# Side-chain replacements in a minibinder against Rap1a

The target is a Rap1a immunity protein domain-containing protein from Pseudomonadota.

Target sequence: MKQVIGAATGLLISCSLVIAQEPPPHPILTKEQFLSYSAGAIVAGMYCEKLELNGDFFAGYEYGTGISPSLDPYFRSEMKRLEKEAKGDLKSYCSLARLMFYKANKPKPLVAPLLIDKP

Starting binder: PPPPLSSKDLDEIAELAQSMPDGGSLIRLLRLLSRLVDENPDSPFSFFFRIMIDRVREIIEAAEEQQ

Backbone model:
């Protein structure tokens, strides 16, 4: 019997109690996967109304992993590409980013809680 | 160039993602996203589709590993 994320079925992984200072449970992320998530969410926080970055998540992840997206050439390349995509169809971009990252989504964000409501 | 993403496709993606933790909905979501990538390999949203595909695969694989 393979180990699946059993109680994590249906994204319960993201609810592993939860805690604001820990990143969502991800089995193993490549550096590129994480940098892409960060780039997608940052662009959405820059251009999408009512959304901003979940700074506590990013601070906790950077503390726990030591990865700093702003220093990585791959991250910079992805940012440029994503800004172009966002400008080409901002409404669709923001809808997808919200689905993937908005912390208060029901039942939960598909990917990770990287975006929150802008006060 | 084709439209980046139709509202119908956006609505279907959202509906299937809301059905989590329904394994059938995750498989249908994976198929829809894969089809959108296959039909529009240069789609400006390929970044988001790849992230969602990877995440849905992780969820499915994690569920299978618990078996």
């Amino acid at each position: 019997m393979k180990q699946v994320i059993g109680a994590a079925t249906g994204l319960l992984i993201s609810c592993s109690l939860v805690i604001a200072q820990e990143p969502p449970p991800h089995p193993i992320l490549t550096k590129e996967q994480f940098l892409s998530y960060s780039a997608g969410a940052i662009v959405a926080g820059m251009y999408c109304e009512k959304l901003e970055l979940n700074g506590d998540f990013f601070a906790g992840y950077e503390y726990g992993t030591g990865i700093s997206p702003s220093l990585d050439p791959y991250f910079r390349s992805e940012m440029k590409r994503l800004e172009k995509e966002a400008k080409g169809d901002l409404k669709s971009y923001c809808s997808l980013a919200r689905l993937m990252f908005y912390k208060a989504n029901k039942p939960k964000p598909l990917v990770a809680p990287l975006l929150i409501d802008k006060p | 160039p084709p439209p980046p993403l139709s509202s119908k496709d956006l609505d279907e993606i959202a509906e299937l993602a809301q059905s989590m933790p329904d394994g059938g909905s995750l498989i249908r979501l994976l198929r829809l996203l894969s089809r959108l990538v296959d039909e529009n390999p240069d789609s400006p949203f390929s970044f988001f589709f790849r992230i969602m595909i990877d995440r849905v695969r992780e969820i499915i694989e994690a569920a299978e590993e618990q078996q």

All structures and outcomes here are computed, with each change judged from a predicted complex and nothing measured.

1. P1N/I59L ranks better than the starting binder and becomes the reference. Binder position 1 has no steady contact with either side chain. In helix 3, I59 had none either, whereas L59 grazes target K108 and L110. The pose shifts, bringing binder M20 against target P107 and K108, and binder R55 near the like charge of K108. L59 is the likelier contributor, but the pair cannot be separated.

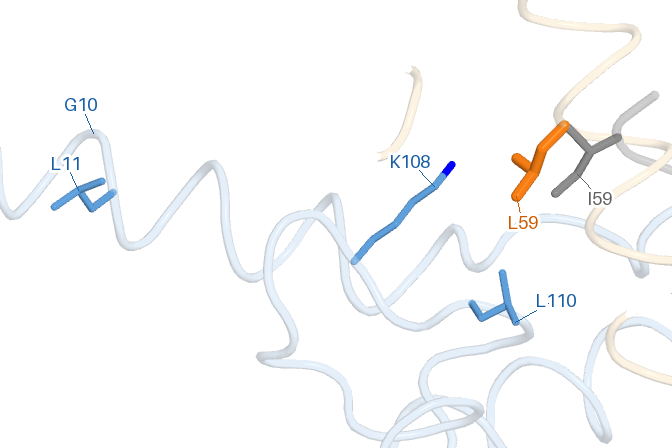
I59L beside target K108 and L110, with the old side chain gray, the new one orange and target residues blue. In every panel, a dashed line is a polar contact in that particular model; the text counts only contacts that most of the models share.

2. F48L is predicted to bind better and is carried forward. In helix 3, the phenylalanine lay against target G40, Y93, L96 and M100, and leucine keeps all but G40. Binder L48's neighbor I51 settles against target S36 and binder E58 gains a hydrogen bond to target Q33, while binder R55 loses its packing on target L110. A smaller hydrophobic side chain may let the helix seat more comfortably.

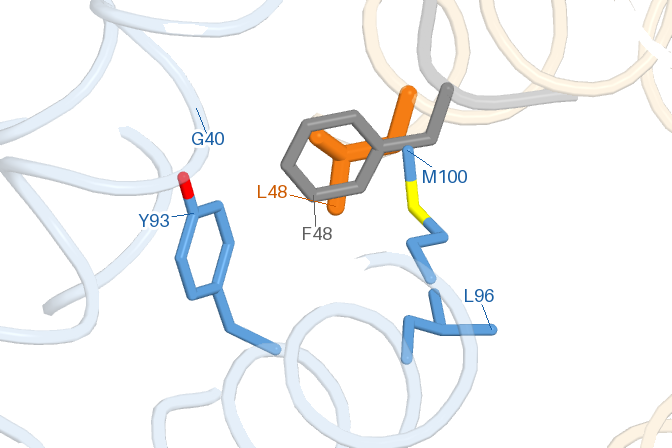
F48L among target G40, Y93, L96 and M100.

3. L10S/L48I ranks far worse than the reference. Binder L10, in helix 1, covered target S95 and L96, and L48 met target Y93, L96 and M100. The variant has no reliable placement on the target. Serine removes hydrophobic surface and isoleucine moves a branch close to the backbone, so either could spoil the fit around L96.

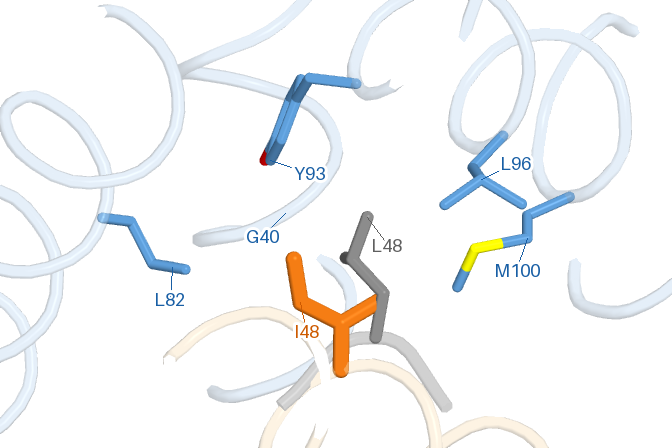
L48I, overlaid on the reference pose, with target Y93, L96 and M100.

4. F47H makes the modelled interaction much weaker. In this reference, the helix 3 phenylalanine rests on target S36 and L82, and with histidine the complex is no longer confidently predicted. A smaller, more polar ring may be a poor substitute at the spot F47 occupies in this pose.

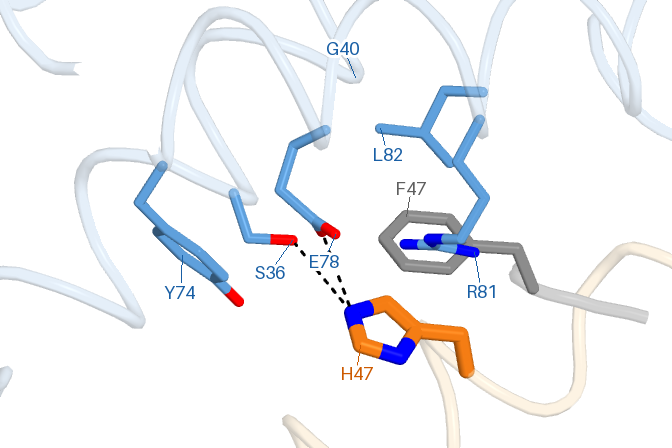
F47H near target S36, E78, R81 and L82.

5. L10F is predicted to bind worse. The ring keeps the leucine's contact with target L96 but trades S95 for S92. Binder L5 also comes off target L96, and binder M20 off target K108. The extra bulk seems to disturb the neighboring packing, although the position stays hydrophobic.

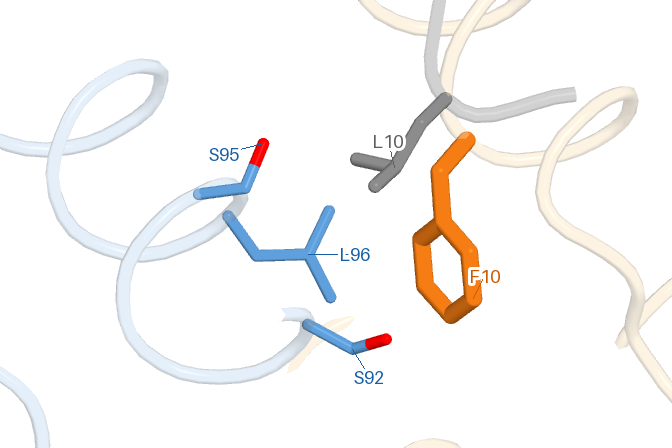
L10F against target S92, S95 and L96.

6. A14P is strongly disfavored by the calculation. Proline sits more fully on target L99, which the alanine only brushed, but binder L5, L10 and M20 lose their contacts with target L96, S95 and P107, respectively. Proline lacks the amide hydrogen that helical bonding needs, so distortion of helix 1 probably outweighs the local gain.

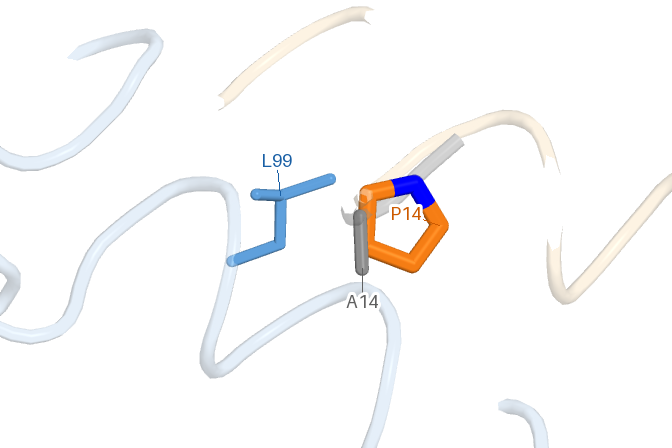
A14P next to target L99.

7. With A14S/F47K, predicted binding is much weaker. The light touch of binder A14 on target L99 and the packing of F47 on target S36 and L82 give way to an uncertain pose. Both replacements add polarity beside a target leucine. Lysine is the more drastic change, but its share of the loss is unknown.

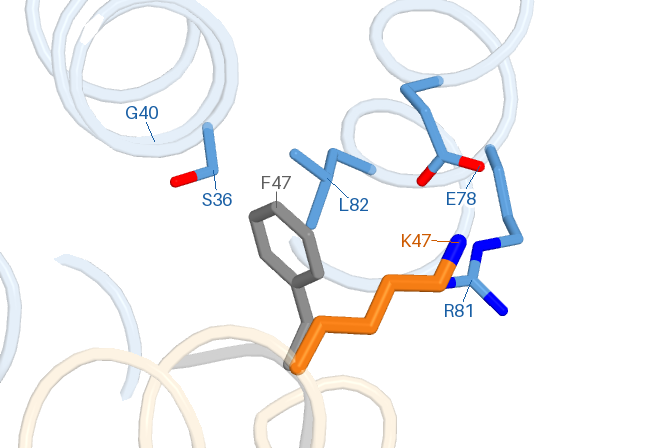
F47K, superposed on the reference pose, with target S36, R81 and L82.

8. L5M/L59Q ranks far worse. Binder L5, in the N-terminal loop, lay on target L96, while L59 just reached target K108 and L110. No dependable pose emerges for the variant. Methionine is more flexible than leucine and glutamine more polar, and either or both could be responsible.

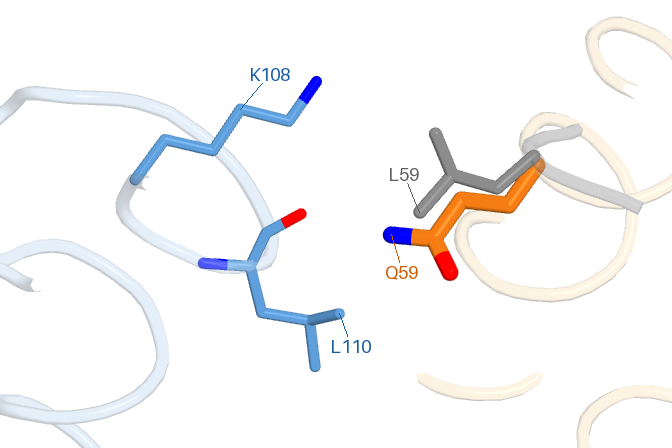
L59Q, laid onto the reference pose, beside target K108 and L110.

9. R55M is predicted to bind much worse, and its position on the target is unresolved. The helix 3 arginine donated a hydrogen bond to the backbone of target L110 and leaned on V111. Methionine removes the like-charge pairing with target K108 but cannot supply that bond. The bond appears to be worth more than any repulsion costs.

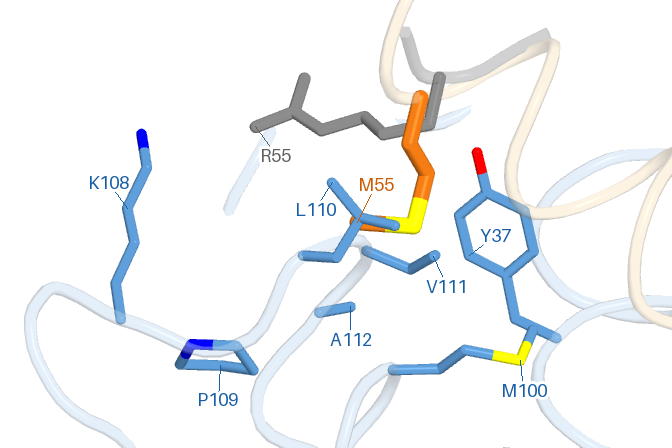
R55M, overlaid on the reference pose, with target K108, L110 and V111.

10. L59A makes the modelled interaction far weaker, with no convincing pose. Binder L59 made only glancing contact with target K108 and L110, which hardly explains so large a loss. The leucine may shelter the edge of the interface or support the binder's own helical packing.

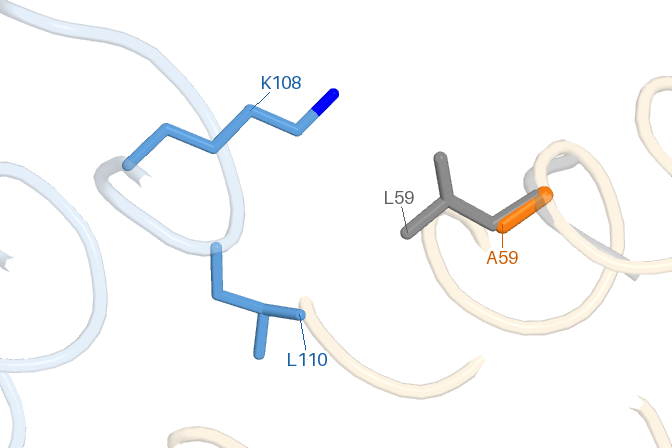
L59A, superposed on the reference pose, near target K108 and L110.

11. L29E is heavily disfavored by the calculation. Binder L29 reaches from helix 2 to target L110, and with glutamate the binder is not reliably placed. A carboxylate in this nonpolar contact would probably shed water without finding a compensating partner.

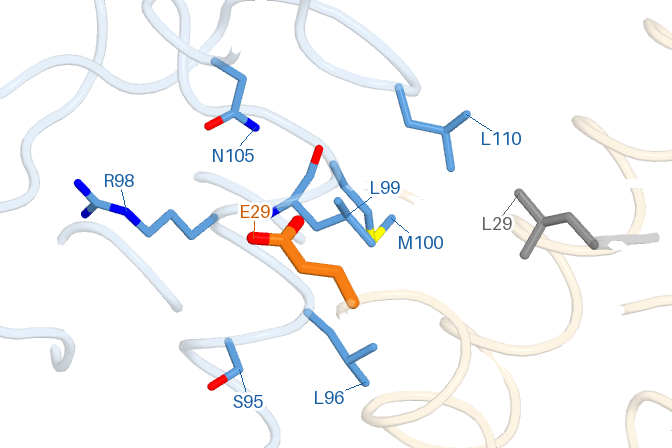
L29E, laid onto the reference pose, with target L99, M100 and L110.

12. L29I/P44M ranks far worse. In the reference, binder L29 meets target L110 and binder P44, in the loop before helix 3, meets target E85. The variant's geometry is too uncertain to assign new contacts. Isoleucine alters the shape at 29, and methionine removes proline's restraint on the loop, but neither is tested alone.

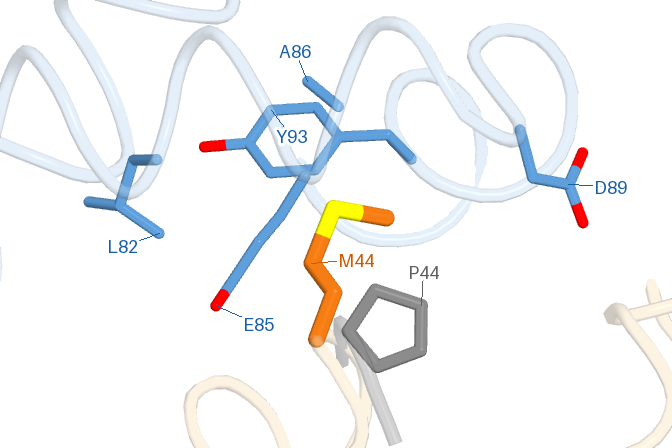
P44M, overlaid on the reference pose, near target E85, D89 and Y93.

13. For L10W/A17V, predicted binding is far weaker and the pose is unsettled. Both positions are in helix 1, where L10 lay on target S95 and L96, and A17 on target L99. Both side chains grow, so crowding is plausible. That would agree with L10F, although valine's poor helix propensity could also contribute.

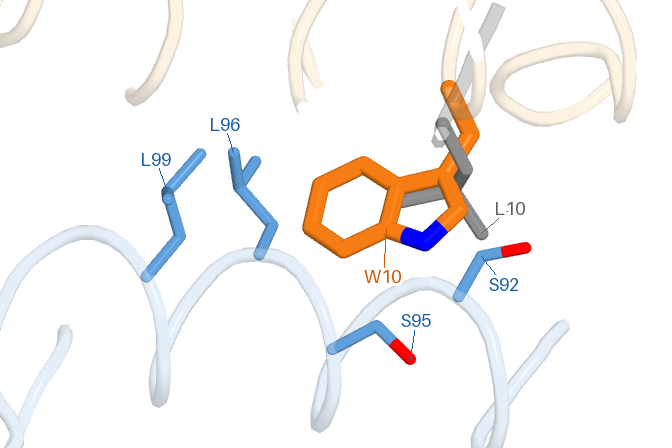
L10W with target S92, S95, L96 and L99.

14. L29K is predicted to bind much worse. Like glutamate, lysine replaces the leucine that met target L110 and leaves no trustworthy pose. Since both charges fare badly, the position probably needs a nonpolar side chain, whether for the target or for the binder's own core.

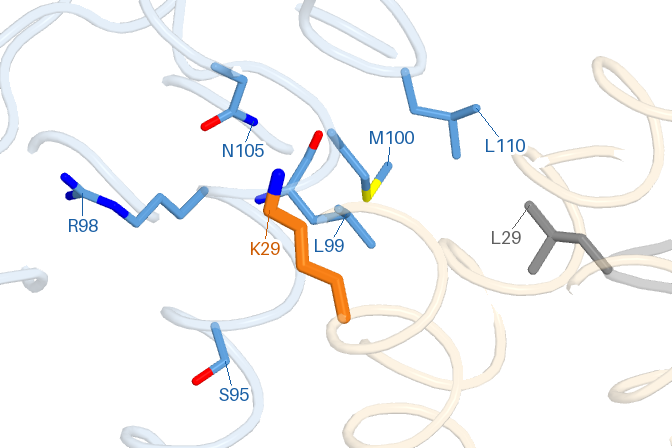
L29K, superposed on the reference pose, with target R98, L99 and L110.

15. I13E makes the modelled interaction much weaker, and no clear binding mode remains. Binder I13, in helix 1, only skimmed target L96 and L99. Even a light contact can mark a hydrophobic environment, and a charge facing these leucines is likely to be costly.

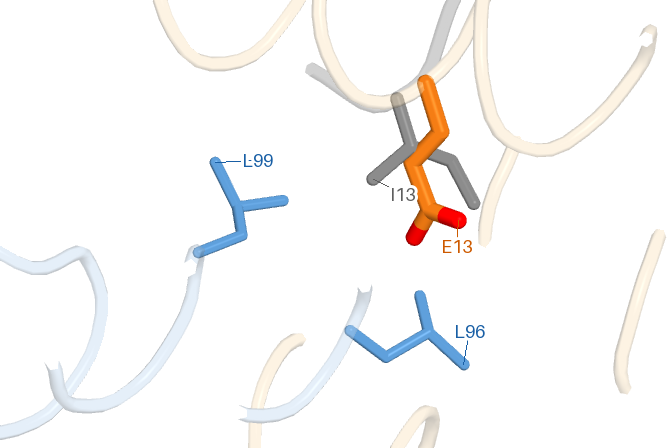
I13E, laid onto the reference pose, facing target L96 and L99.

16. I51L ranks better and becomes the reference. The helix 3 isoleucine touched target S36, Y37, M100 and V111. Leucine keeps S36 and Y37 and exchanges the others for L82. Binder F45 now lies against target E85, the backbone of binder S46 hydrogen-bonds to E85, and binder A14 settles on target L99. Binder L5, A17 and M20 give up target L96, L99 and P107, respectively. Moving the branch outward by one carbon seems to reseat the binder, bringing the start of helix 3 onto E85.

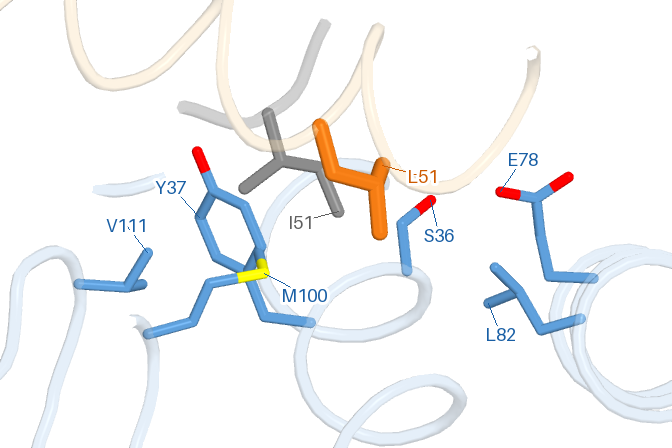
I51L among target S36, Y37, L82, M100 and V111.

17. P44K is strongly disfavored by the calculation. Binder P44 now makes only slight contact with target E85. Lysine could in principle pair with that glutamate, yet the variant has no dependable pose. Proline may matter mainly for shaping the loop that presents binder F45 and the start of helix 3, which would also fit L29I/P44M.

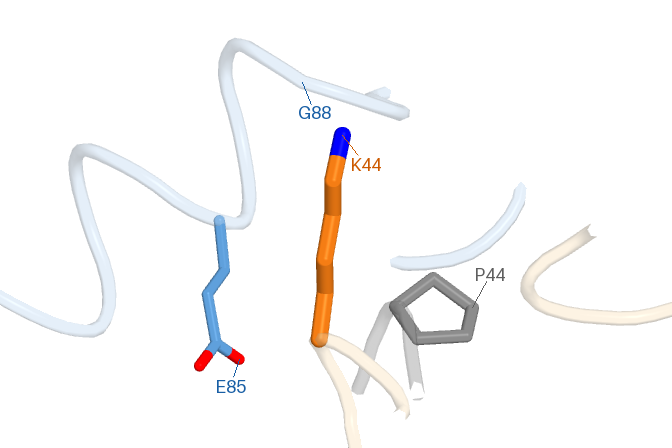
P44K near target E85 and G88.

18. F47H, now on the background containing I51L, ranks about the same as the reference and is not kept. Here F47 lies against target R81 and E85, with its backbone hydrogen-bonded to E85. Histidine retains that bond and the R81 contact, packs against target E78 and L82, and hydrogen-bonds to E78. The contrast with variant 4 suggests that reseating has moved position 47 into more polar surroundings, where either ring serves.

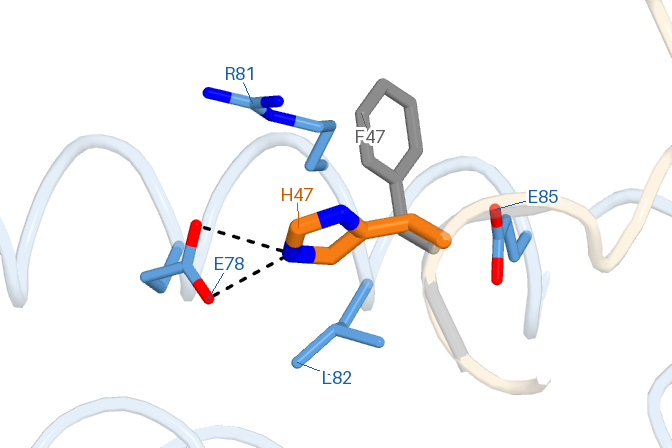
F47H with target E78, R81, L82 and E85.

19. M52L is predicted to bind far worse. From helix 3, the methionine spanned target L96, M100 and L110, whereas the leucine variant cannot be placed with confidence. The site probably needs methionine's slender, flexible reach, which a shorter branched side chain cannot reproduce.

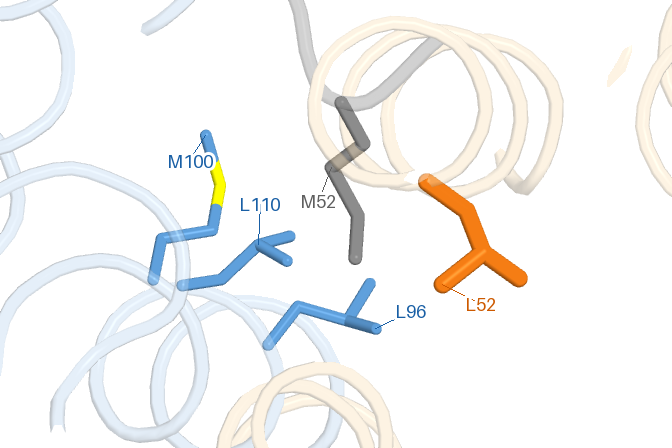
M52L, overlaid on the reference pose, among target L96, M100 and L110.

The best design overall is variant 16, carrying P1N/F48L/I51L/I59L. It ranks far better than the starting binder, and its interface is confidently predicted.

Final binder: NPPPLSSKDLDEIAELAQSMPDGGSLIRLLRLLSRLVDENPDSPFSFLFRLMIDRVRELIEAAEEQQ

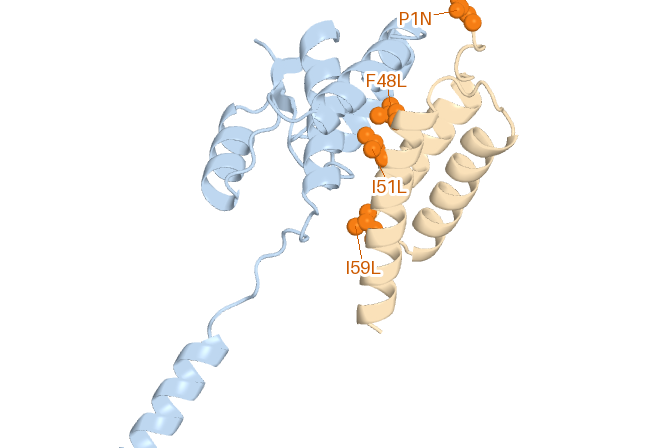
The whole final complex, with the target pale blue, the binder pale orange and the side chains that differ from the start as orange spheres.

The predictions favor a closely fitted hydrophobic face over target Y93, L96, L99, M100 and L110. Binder helix 3 supplies much of it, with leucine preferred to phenylalanine at 48, leucine to isoleucine at 51, and methionine to leucine at 52. Binder F45 and F49 also cover target L96, and binder M20 and V56 meet target L110, although these positions were never varied. Helix 1 fares best with leucine at 10, isoleucine at 13 and alanine at 14. Leucine at 29 and 59 and proline at 44 are worth keeping despite their modest contacts.

Around this face, the modelled complex uses polar anchors. Target E85 accepts hydrogen bonds from the backbone of binder residues 46 to 48, binder R55 bonds to the backbone of target L110, and binder E58 to target Q33. Position 47 accepts phenylalanine or histidine, but histidine only once L51 is present. The calculations argue against charge at binder 13 or 29, lysine at 44, an aromatic ring at 10, proline at 14, alanine at 59, and giving up the hydrogen-bonding arginine at 55.